Biochemist: The target is an S-protein homolog from Phtheirospermum japonicum.

Target sequence: MLIPSEGFDFFKKVRVLVQNSVPKNHNITIHCWSSEDDLGTHKLAPNAIFSWHFRVNWKLSTKFLCDFTTVYGSGNYAVYDSIQAESCHRYCFWKIKEEGPCLIVPNEKEYAYCQDWKHPATNALAPNALAPN

Starting binder sequence: MLKELIKAFKAELKELAESSNGDAKLLQEEAIHIFDEFMEDFFDEFDDGDEGNDADQDYYIIHDPEEVRYIEEFFELFEEAMEYLKSRQ

Backbone model:
């Protein structure tokens, strides 16, 4: 059995992956941050994956939030916290779909888990919504 | 190299599924361990080769369709294996 040199949770790298899985080849905008890191605002092309990693310490207090903006809806979501740590273990894969962000859950306790958009588009892809403001 | 990594991952999961004599929970834990090791090996290509700039944050955008497809395939194969091992309970 391999034992980390300092402590078991110090060496646990966690990686979050966020994929633009919305239909009809739209870009999405993402902005992810924690209390210690701001990963910036990024436009994510169709199917592209935004990924980052971090170490989980013994406090288990690491939390990442993301603002997602798509033509189908928008919202702020916790993509990593103590709850997701139990579900996705070391690799948290979020697919951003038409209906909202969906966490791919690799363990037996839960299947893929989707959240509704907190701010759904009133009419998806309304013609006037695609015009410049 | 990525094709060989996926092939090796499939082989490990197949061997686990065929060894079928263990407790279902222990087999699922082993599948998770295998997945973690292969994903770590996959991302070593990105972390080692392209992270020479200390000013960069620890993020990366993967937009190469082949690399995206490999990541999707890792998760699909892992989920399929977990579903199979769960069904044997």
């Amino acid at each position: 059995m391999l034992i980390p040199s300092e402590g078991f949770d110090f060496f646990k790298k966690v990686r979050v992956l966020v994929q633009n899985s919305v239909p009809k080849n739209h870009n999405i905008t993402i902005h992810c941050w924690s209390s210690e890191d701001d990963l910036g605002t990024h436009k994510l092309a169709p199917n592209a994956i935004f990924s980052w990693h971090f170490r989980v310490n013994w406090k288990l207090s690491t939390k990442f939030l993301c603002d997602f903006t798509t033509v189908y809806g928008s919202g702020n979501y916790a993509v990593y916290d103590s709850i997701q740590a139990e579900s996705c273990h070391r690799y948290c894969f979020w697919k951003i779909k038409e209906e909202g962000p969906c966490l791919i859950v690799p363990n037996e306790k839960e299947y893929a888990y989707c959240q509704d958009w907190k701010h759904p588009a009133t009419n998806a892809l309304a013609p006037n919504a695609l015009a410049p403001n | 190299m990525l094709k060989e990594l996926i092939k090796a991952f499939k082989a490990e999961l197949k061997e686990l599924a065929e060894s079928s004599n263990g407790d279902a929970k222990l087999l699922q834990e082993e599948a998770i361990h295998i997945f973690d090791e292969f994903m770590e090996d996959f991302f070593d290509e990105f972390d080692d080769g392209d992270e020479g700039n200390d000013a960069d944050q620890d993020y990366y955008i993967i937009h190469d369709p082949e690399e995206v497809r490999y990541i999707e395939e890792f998760f699909e194969l892992f989920e399929e294996a977990m579903e199979y091992l769960k069904s044997r309970q």

Structural biologist: All structures and binding effects here are computed predictions, not laboratory measurements.

Biochemist: The first round puts tyrosine in place of the binder's Glu40 and aspartate in place of Phe43, both in helix 2, and tyrosine in place of Val68 in helix 3. On the target, Glu40 forms a salt bridge with Arg90, Phe43 covers Arg15, Leu17 and Tyr91, and Val68 touches Ile49. Does affinity rise?

Structural biologist: No, predicted affinity falls. Tyr68 adds target Asn47, but Tyr40 loses the salt bridge, and Asp43 pairs with Arg15 while leaving Leu17 and Tyr91. Charge probably substitutes poorly for a ring on that nonpolar patch.

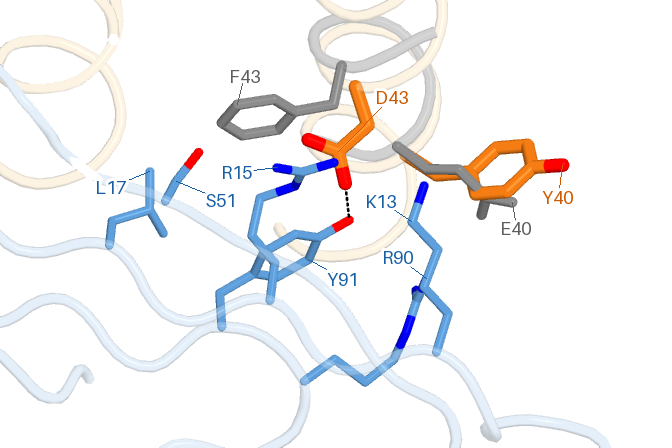
Aspartate at 43 and tyrosine at 40 near target Arg15, Leu17 and Arg90, with old side chains gray, new ones orange and target residues blue. Each close-up shows one of several predicted models, with close polar atoms joined by dashes; the discussion ignores those that don't recur across predictions.

Biochemist: Next come leucine in place of loop residue Asp47, which pairs with target Arg15, and aspartate in place of strand residue Tyr59, which meets target His42 and Phe50. Is this at least as good as the start?

Structural biologist: Yes, it matches it in the prediction. Both positions lose steady contact, but the binder's Asp48 takes over Arg15 and its Tyr60 picks up Phe50, perhaps compensating.

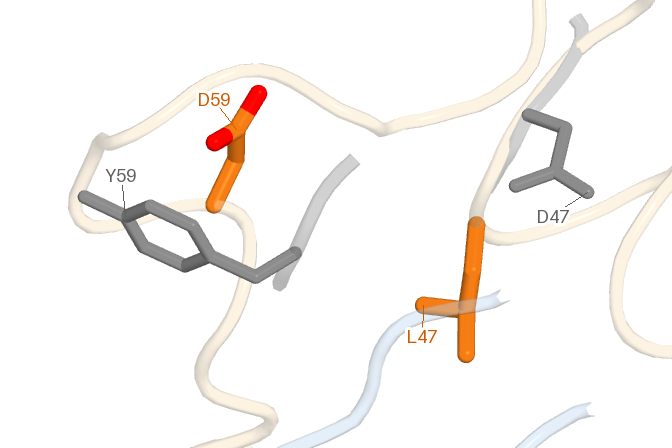
Aspartate at 59 and leucine at 47, with the old binder superimposed and no target residue near enough to draw.

Biochemist: Take serine in place of Gln28 and glutamate in place of Phe35 in helix 2, with tryptophan in place of Lys86 in helix 3. Gln28 has no stable contact, Phe35 rests on target Tyr91, and Lys86 grazes target Glu108 and Tyr111. How does binding compare?

Structural biologist: It is predicted to be worse than the start. Trp86 settles against Glu108, Ser28 stays free, and Glu35 loses Tyr91. Replacing a nonpolar ring with a charge may be the cost.

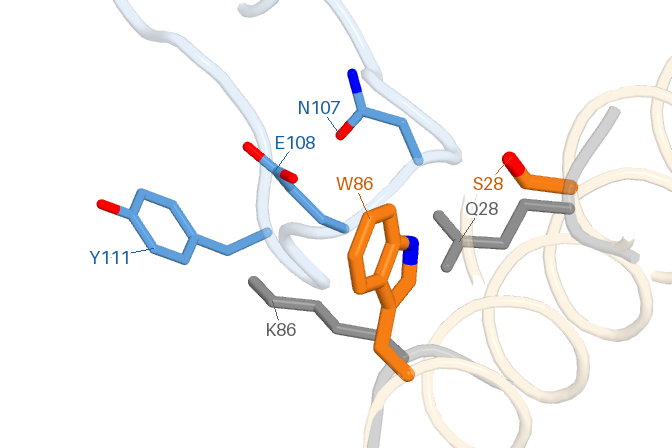
Tryptophan at 86 and serine at 28, with target Asn107, Glu108 and Tyr111.

Biochemist: Consider glutamate in place of Asp36 in helix 2 and leucine in place of Phe78 in helix 3. Asp36 hydrogen-bonds to target His89 and touches Arg90 and Tyr91; Phe78 meets target Pro106. Should this bind worse?

Structural biologist: No, it should bind better, by the prediction, and becomes the best design so far, with both mutations carried forward. Glu36 keeps Arg90 and Tyr91 without the hydrogen bond, and Leu78 keeps Pro106. These contacts don't explain the gain.

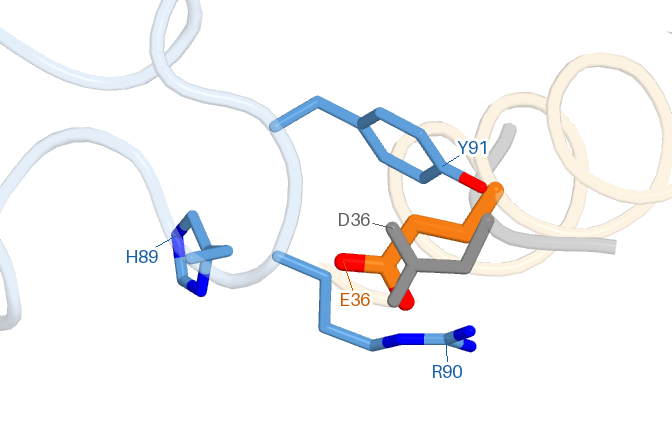
Glutamate at 36 beside target His89, Arg90 and Tyr91.

Biochemist: Now try histidine in place of Phe35, against target Tyr91, and tyrosine in place of Phe75, in helix 3 against target Phe93. Tighter or looser than the best design so far?

Structural biologist: Neither; predicted affinity is similar, so we keep neither mutation. His35 loses Tyr91, while Tyr75 holds Phe93 and adds Ile104, possibly balancing the loss.

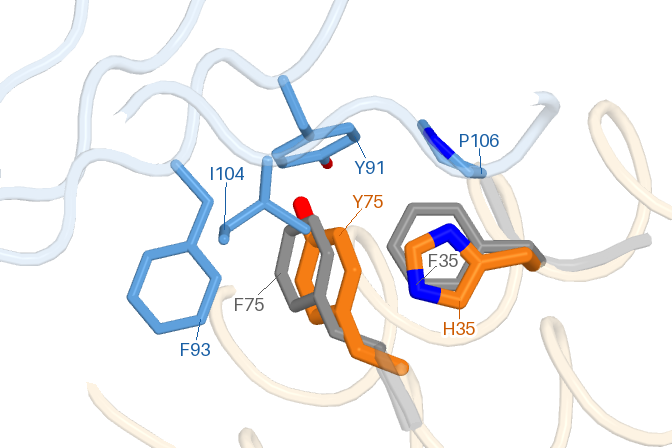
Tyrosine at 75 and histidine at 35, with target Tyr91, Phe93 and Ile104.

Biochemist: What about tryptophan in place of both Glu40 and Phe43, plus valine in place of Glu79 in helix 3? On the target, they contact Arg90, the patch around Leu17, and Tyr111, respectively. Is that a gain?

Structural biologist: No, computed affinity drops. Trp40 trades the salt bridge for target Lys13, Trp43 misses Tyr91, and Val79 only brushes Ile104. Losing the charge pair is again a plausible cause.

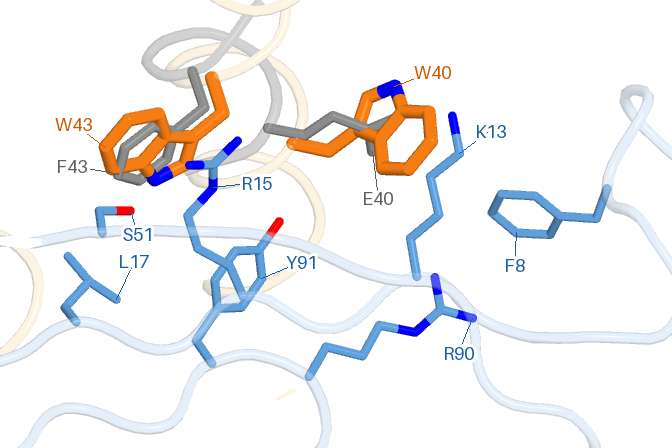
Tryptophans at 43 and 40 near target Lys13, Arg15, Leu17 and Arg90.

Biochemist: Helix 3 gets leucine in place of Phe75, on target Phe93, and phenylalanine in place of Met82, on target Pro106 and Asn107. Does this equal the best design so far?

Structural biologist: No, it is predicted to fall short. Both keep their partners, though binder Phe35 loses target Tyr91. Leucine may fill the space less well than a ring, but neither mutation is isolated.

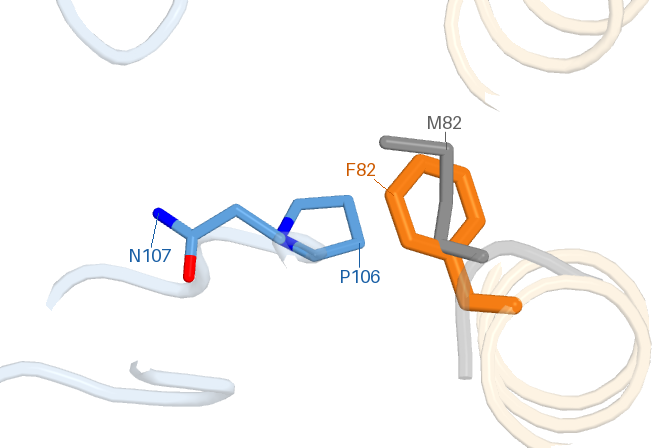
Phenylalanine at 82 beside target Pro106 and Asn107.

Biochemist: Another round has tyrosine in place of Ile32 and alanine in place of Glu36 in helix 2, with histidine in place of Glu72 in helix 3. Ile32 touches target His89, Glu36 touches Arg90 and Tyr91, and Glu72 hydrogen-bonds to Gln19. How does it fare?

Structural biologist: Modelled binding is comparable, so nothing is adopted. Tyr32 hydrogen-bonds to the target backbone at Cys88 and Arg90, and His72 keeps Gln19 and adds Phe93. That may offset Ala36 scarcely reaching its partners.

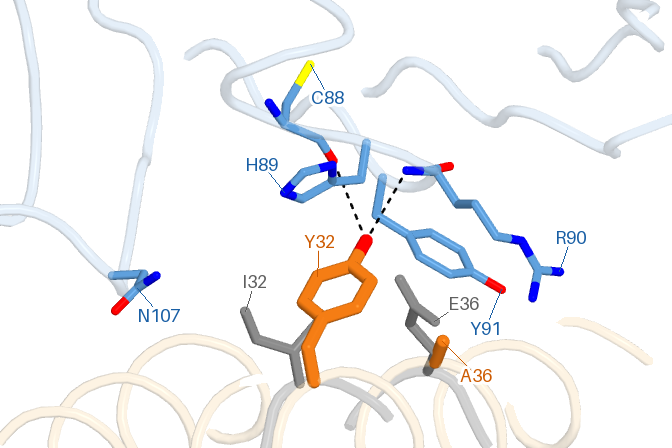
Tyrosine at 32 and alanine at 36 near target Cys88, His89, Arg90 and Tyr91.

Biochemist: Suppose we have phenylalanine in place of strand residue Ile61, tyrosine in place of Glu72, and tryptophan in place of Leu78. Their target partners are Phe50, Gln19 and Pro106, respectively. Should binding be worse?

Structural biologist: Yes, far worse in the prediction. Phe61 adds target His42 and Leu44, Trp78 keeps Pro106, and Tyr72 swaps the Gln19 hydrogen bond for contact with Lys95. The lost bond or the combined bulk could be responsible.

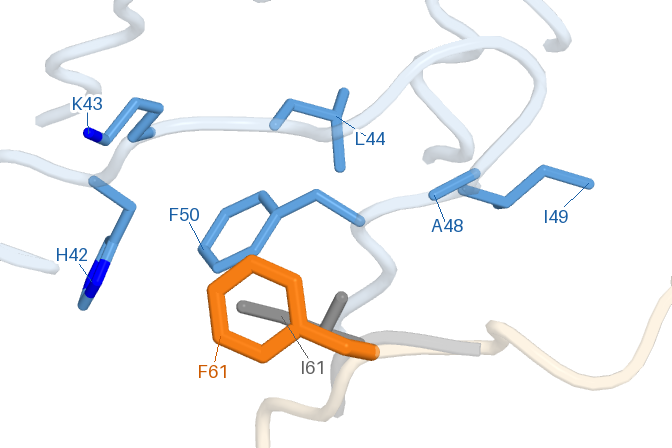
Phenylalanine at 61 among target His42, Leu44 and Phe50.

Biochemist: Then comes leucine in place of Phe42, a helix 2 residue without lasting target contact, and threonine in place of Val68, on target Ile49. Tighter or looser?

Structural biologist: Neither, as modelled, and the best design so far stands. Leu42 stays off the target, and Thr68 retains Ile49, probably because it is shaped like valine.

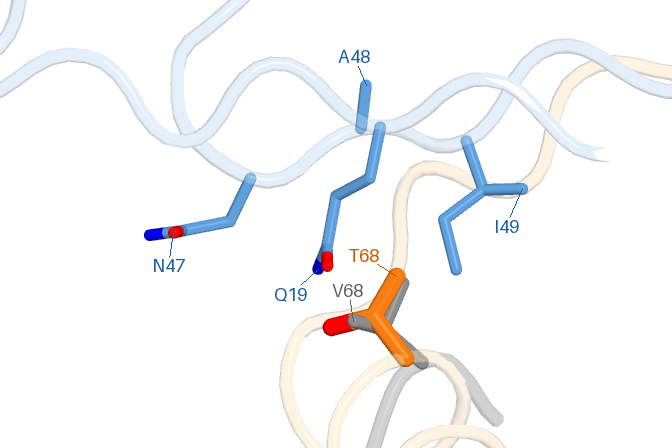
Threonine at 68 near target Asn47 and Ile49.

Biochemist: Take glutamine in place of Phe43, on target Arg15, Leu17 and Tyr91, and leucine in place of Ile61, on target Phe50. Does affinity improve?

Structural biologist: No, it is predicted to decline. Leu61 keeps Phe50; Gln43 hydrogen-bonds to Arg15 but loses Leu17. A polar bond apparently doesn't repay that lost nonpolar cover.

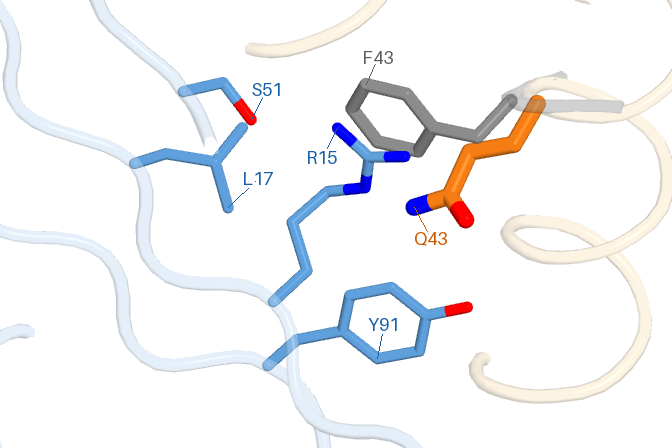
Glutamine at 43 near target Arg15, Leu17 and Tyr91.

Biochemist: With aspartate in place of Glu36, beside target Arg90 and Tyr91, and tryptophan in place of Phe43, over the Leu17 patch, do we clear the bar of the best design so far?

Structural biologist: Yes, computed binding matches it, though without displacing it. Asp36 keeps both partners, and Trp43 holds target Arg15 and Leu17, exchanging Tyr91 for Ser51. Tryptophan seems tolerable here, suggesting the earlier trouble lay at 40 or 79.

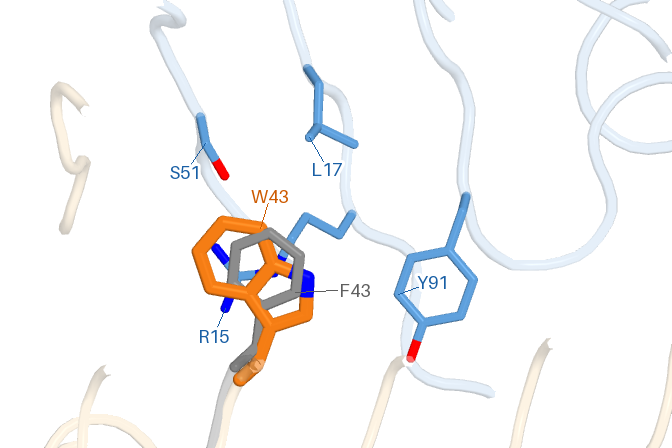
Tryptophan at 43 with target Arg15, Leu17, Ser51 and Tyr91.

Biochemist: Next are aspartate in place of Glu40, glutamine in place of Phe43, and tyrosine in place of Met82. Glu40 pairs with target Arg90 and bonds through its backbone to Tyr91, Phe43 covers the Leu17 patch, and Met82 meets Pro106 and Asn107. How does binding compare?

Structural biologist: It is predicted to be much worse. Tyr82 keeps its partners and Asp40 its salt bridge, but the backbone bond disappears, Gln43 leaves Leu17 and Tyr91, and binder Ile32 loses target His89. Helix 2 seems to sit less well.

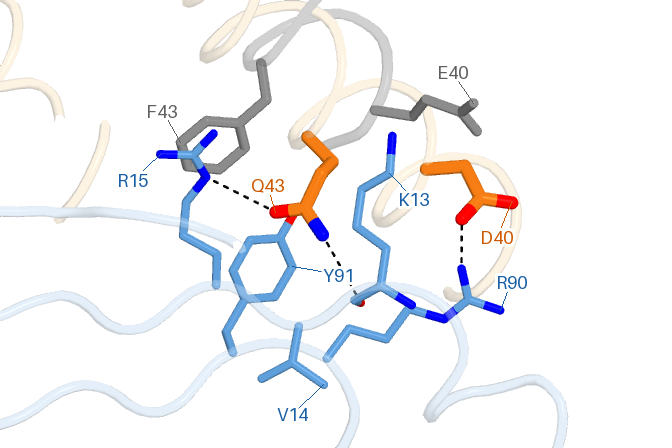
Glutamine at 43 and aspartate at 40 near target Arg15, Arg90 and Tyr91, with the old binder superimposed.

Biochemist: Consider threonine in place of strand residue Ile62, which meets target Ile49 through backbone and side chain, and leucine in place of Phe75, on target Phe93. Should this bind worse?

Structural biologist: Yes, the prediction is worse. Thr62 retains only the backbone hydrogen bond. Leu75 touches Phe93 and Ile104, but binder Phe43 loses target Tyr91 and binder Ile71 loses Leu17, suggesting looser nonpolar packing.

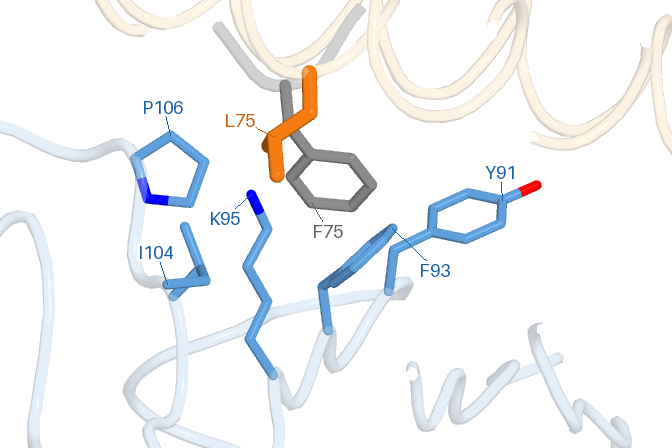
Leucine at 75 near target Tyr91, Phe93 and Ile104.

Biochemist: Now we have glutamine in place of Ile61, histidine in place of Glu79, and tyrosine in place of Met82. On the target, Ile61 touches Phe50, Glu79 touches Tyr111, and Met82 touches Pro106 and Asn107. Tighter or looser?

Structural biologist: Tighter, as computed, so all three enter the best design so far. Gln61, His79 and Tyr82 hydrogen-bond to the target backbone at Lys43, Pro106 and Lys109, respectively. Polar groups probably suit these accessible stretches of backbone, although no single mutation can claim the credit.

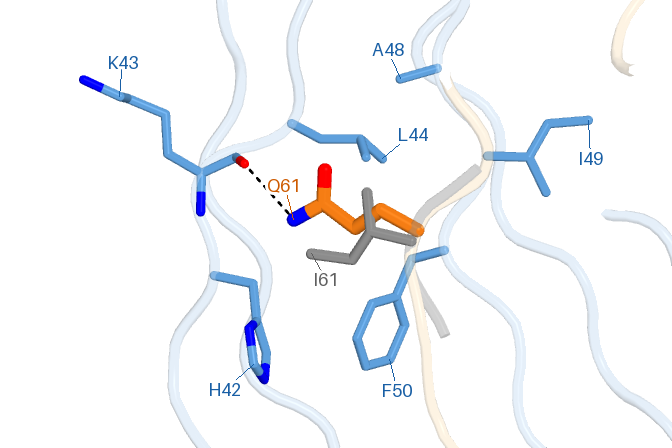
Glutamine at 61 near target Lys43, Leu44 and Phe50.

Biochemist: That design gets phenylalanine in place of Gln28, which has no regular partner, and leucine in place of Phe75, now touching target Leu17, Tyr91, Phe93, Ile104 and Pro106. Is this a gain?

Structural biologist: No, predicted binding is far worse. The complex cannot be modelled reliably, so the new contacts are unknown. Every variant with Leu75 fares worse, suggesting this hydrophobic site prefers a ring, though other mutations always accompany it.

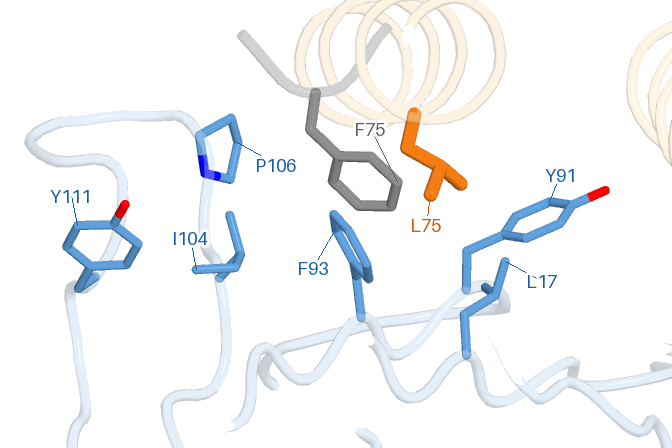
Leucine at 75 with target Leu17, Tyr91, Phe93, Ile104 and Pro106.

Biochemist: Which design is best overall?

Structural biologist: The one carrying Glu36, Gln61, Leu78, His79 and Tyr82. It has a confidently modelled interface and is predicted to bind better than the start.

Final binder sequence: MLKELIKAFKAELKELAESSNGDAKLLQEEAIHIFEEFMEDFFDEFDDGDEGNDADQDYYQIHDPEEVRYIEEFFELLHEAYEYLKSRQ

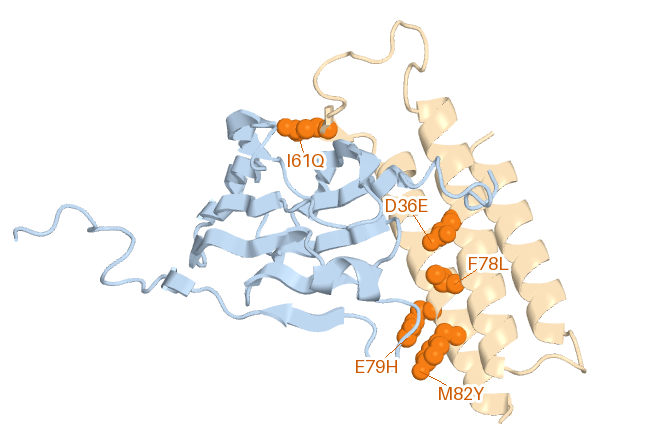
The final complex, with the target pale blue, the binder pale orange and changed side chains as orange spheres.

Biochemist: What does this target want from a binder?

Structural biologist: The predictions favor aromatic residues at binder positions 43 and 75, covering the target's Leu17, Tyr91 and Phe93, and glutamate at 40 opposite Arg90. The binder's strand pairs its backbone with target Ile49 and Ser51 through positions 62 and 60. Around that core, they favor hydrogen-bonding side chains at 61, 79 and 82 that reach the target backbone, and the combination of Glu36 with Leu78.

They disfavor small polar or charged residues at 43, leucine at 75, losing the charge at 40, and large rings at 61, 72 and 78 together. Since mutations always come in groups, each single-position preference remains an inference.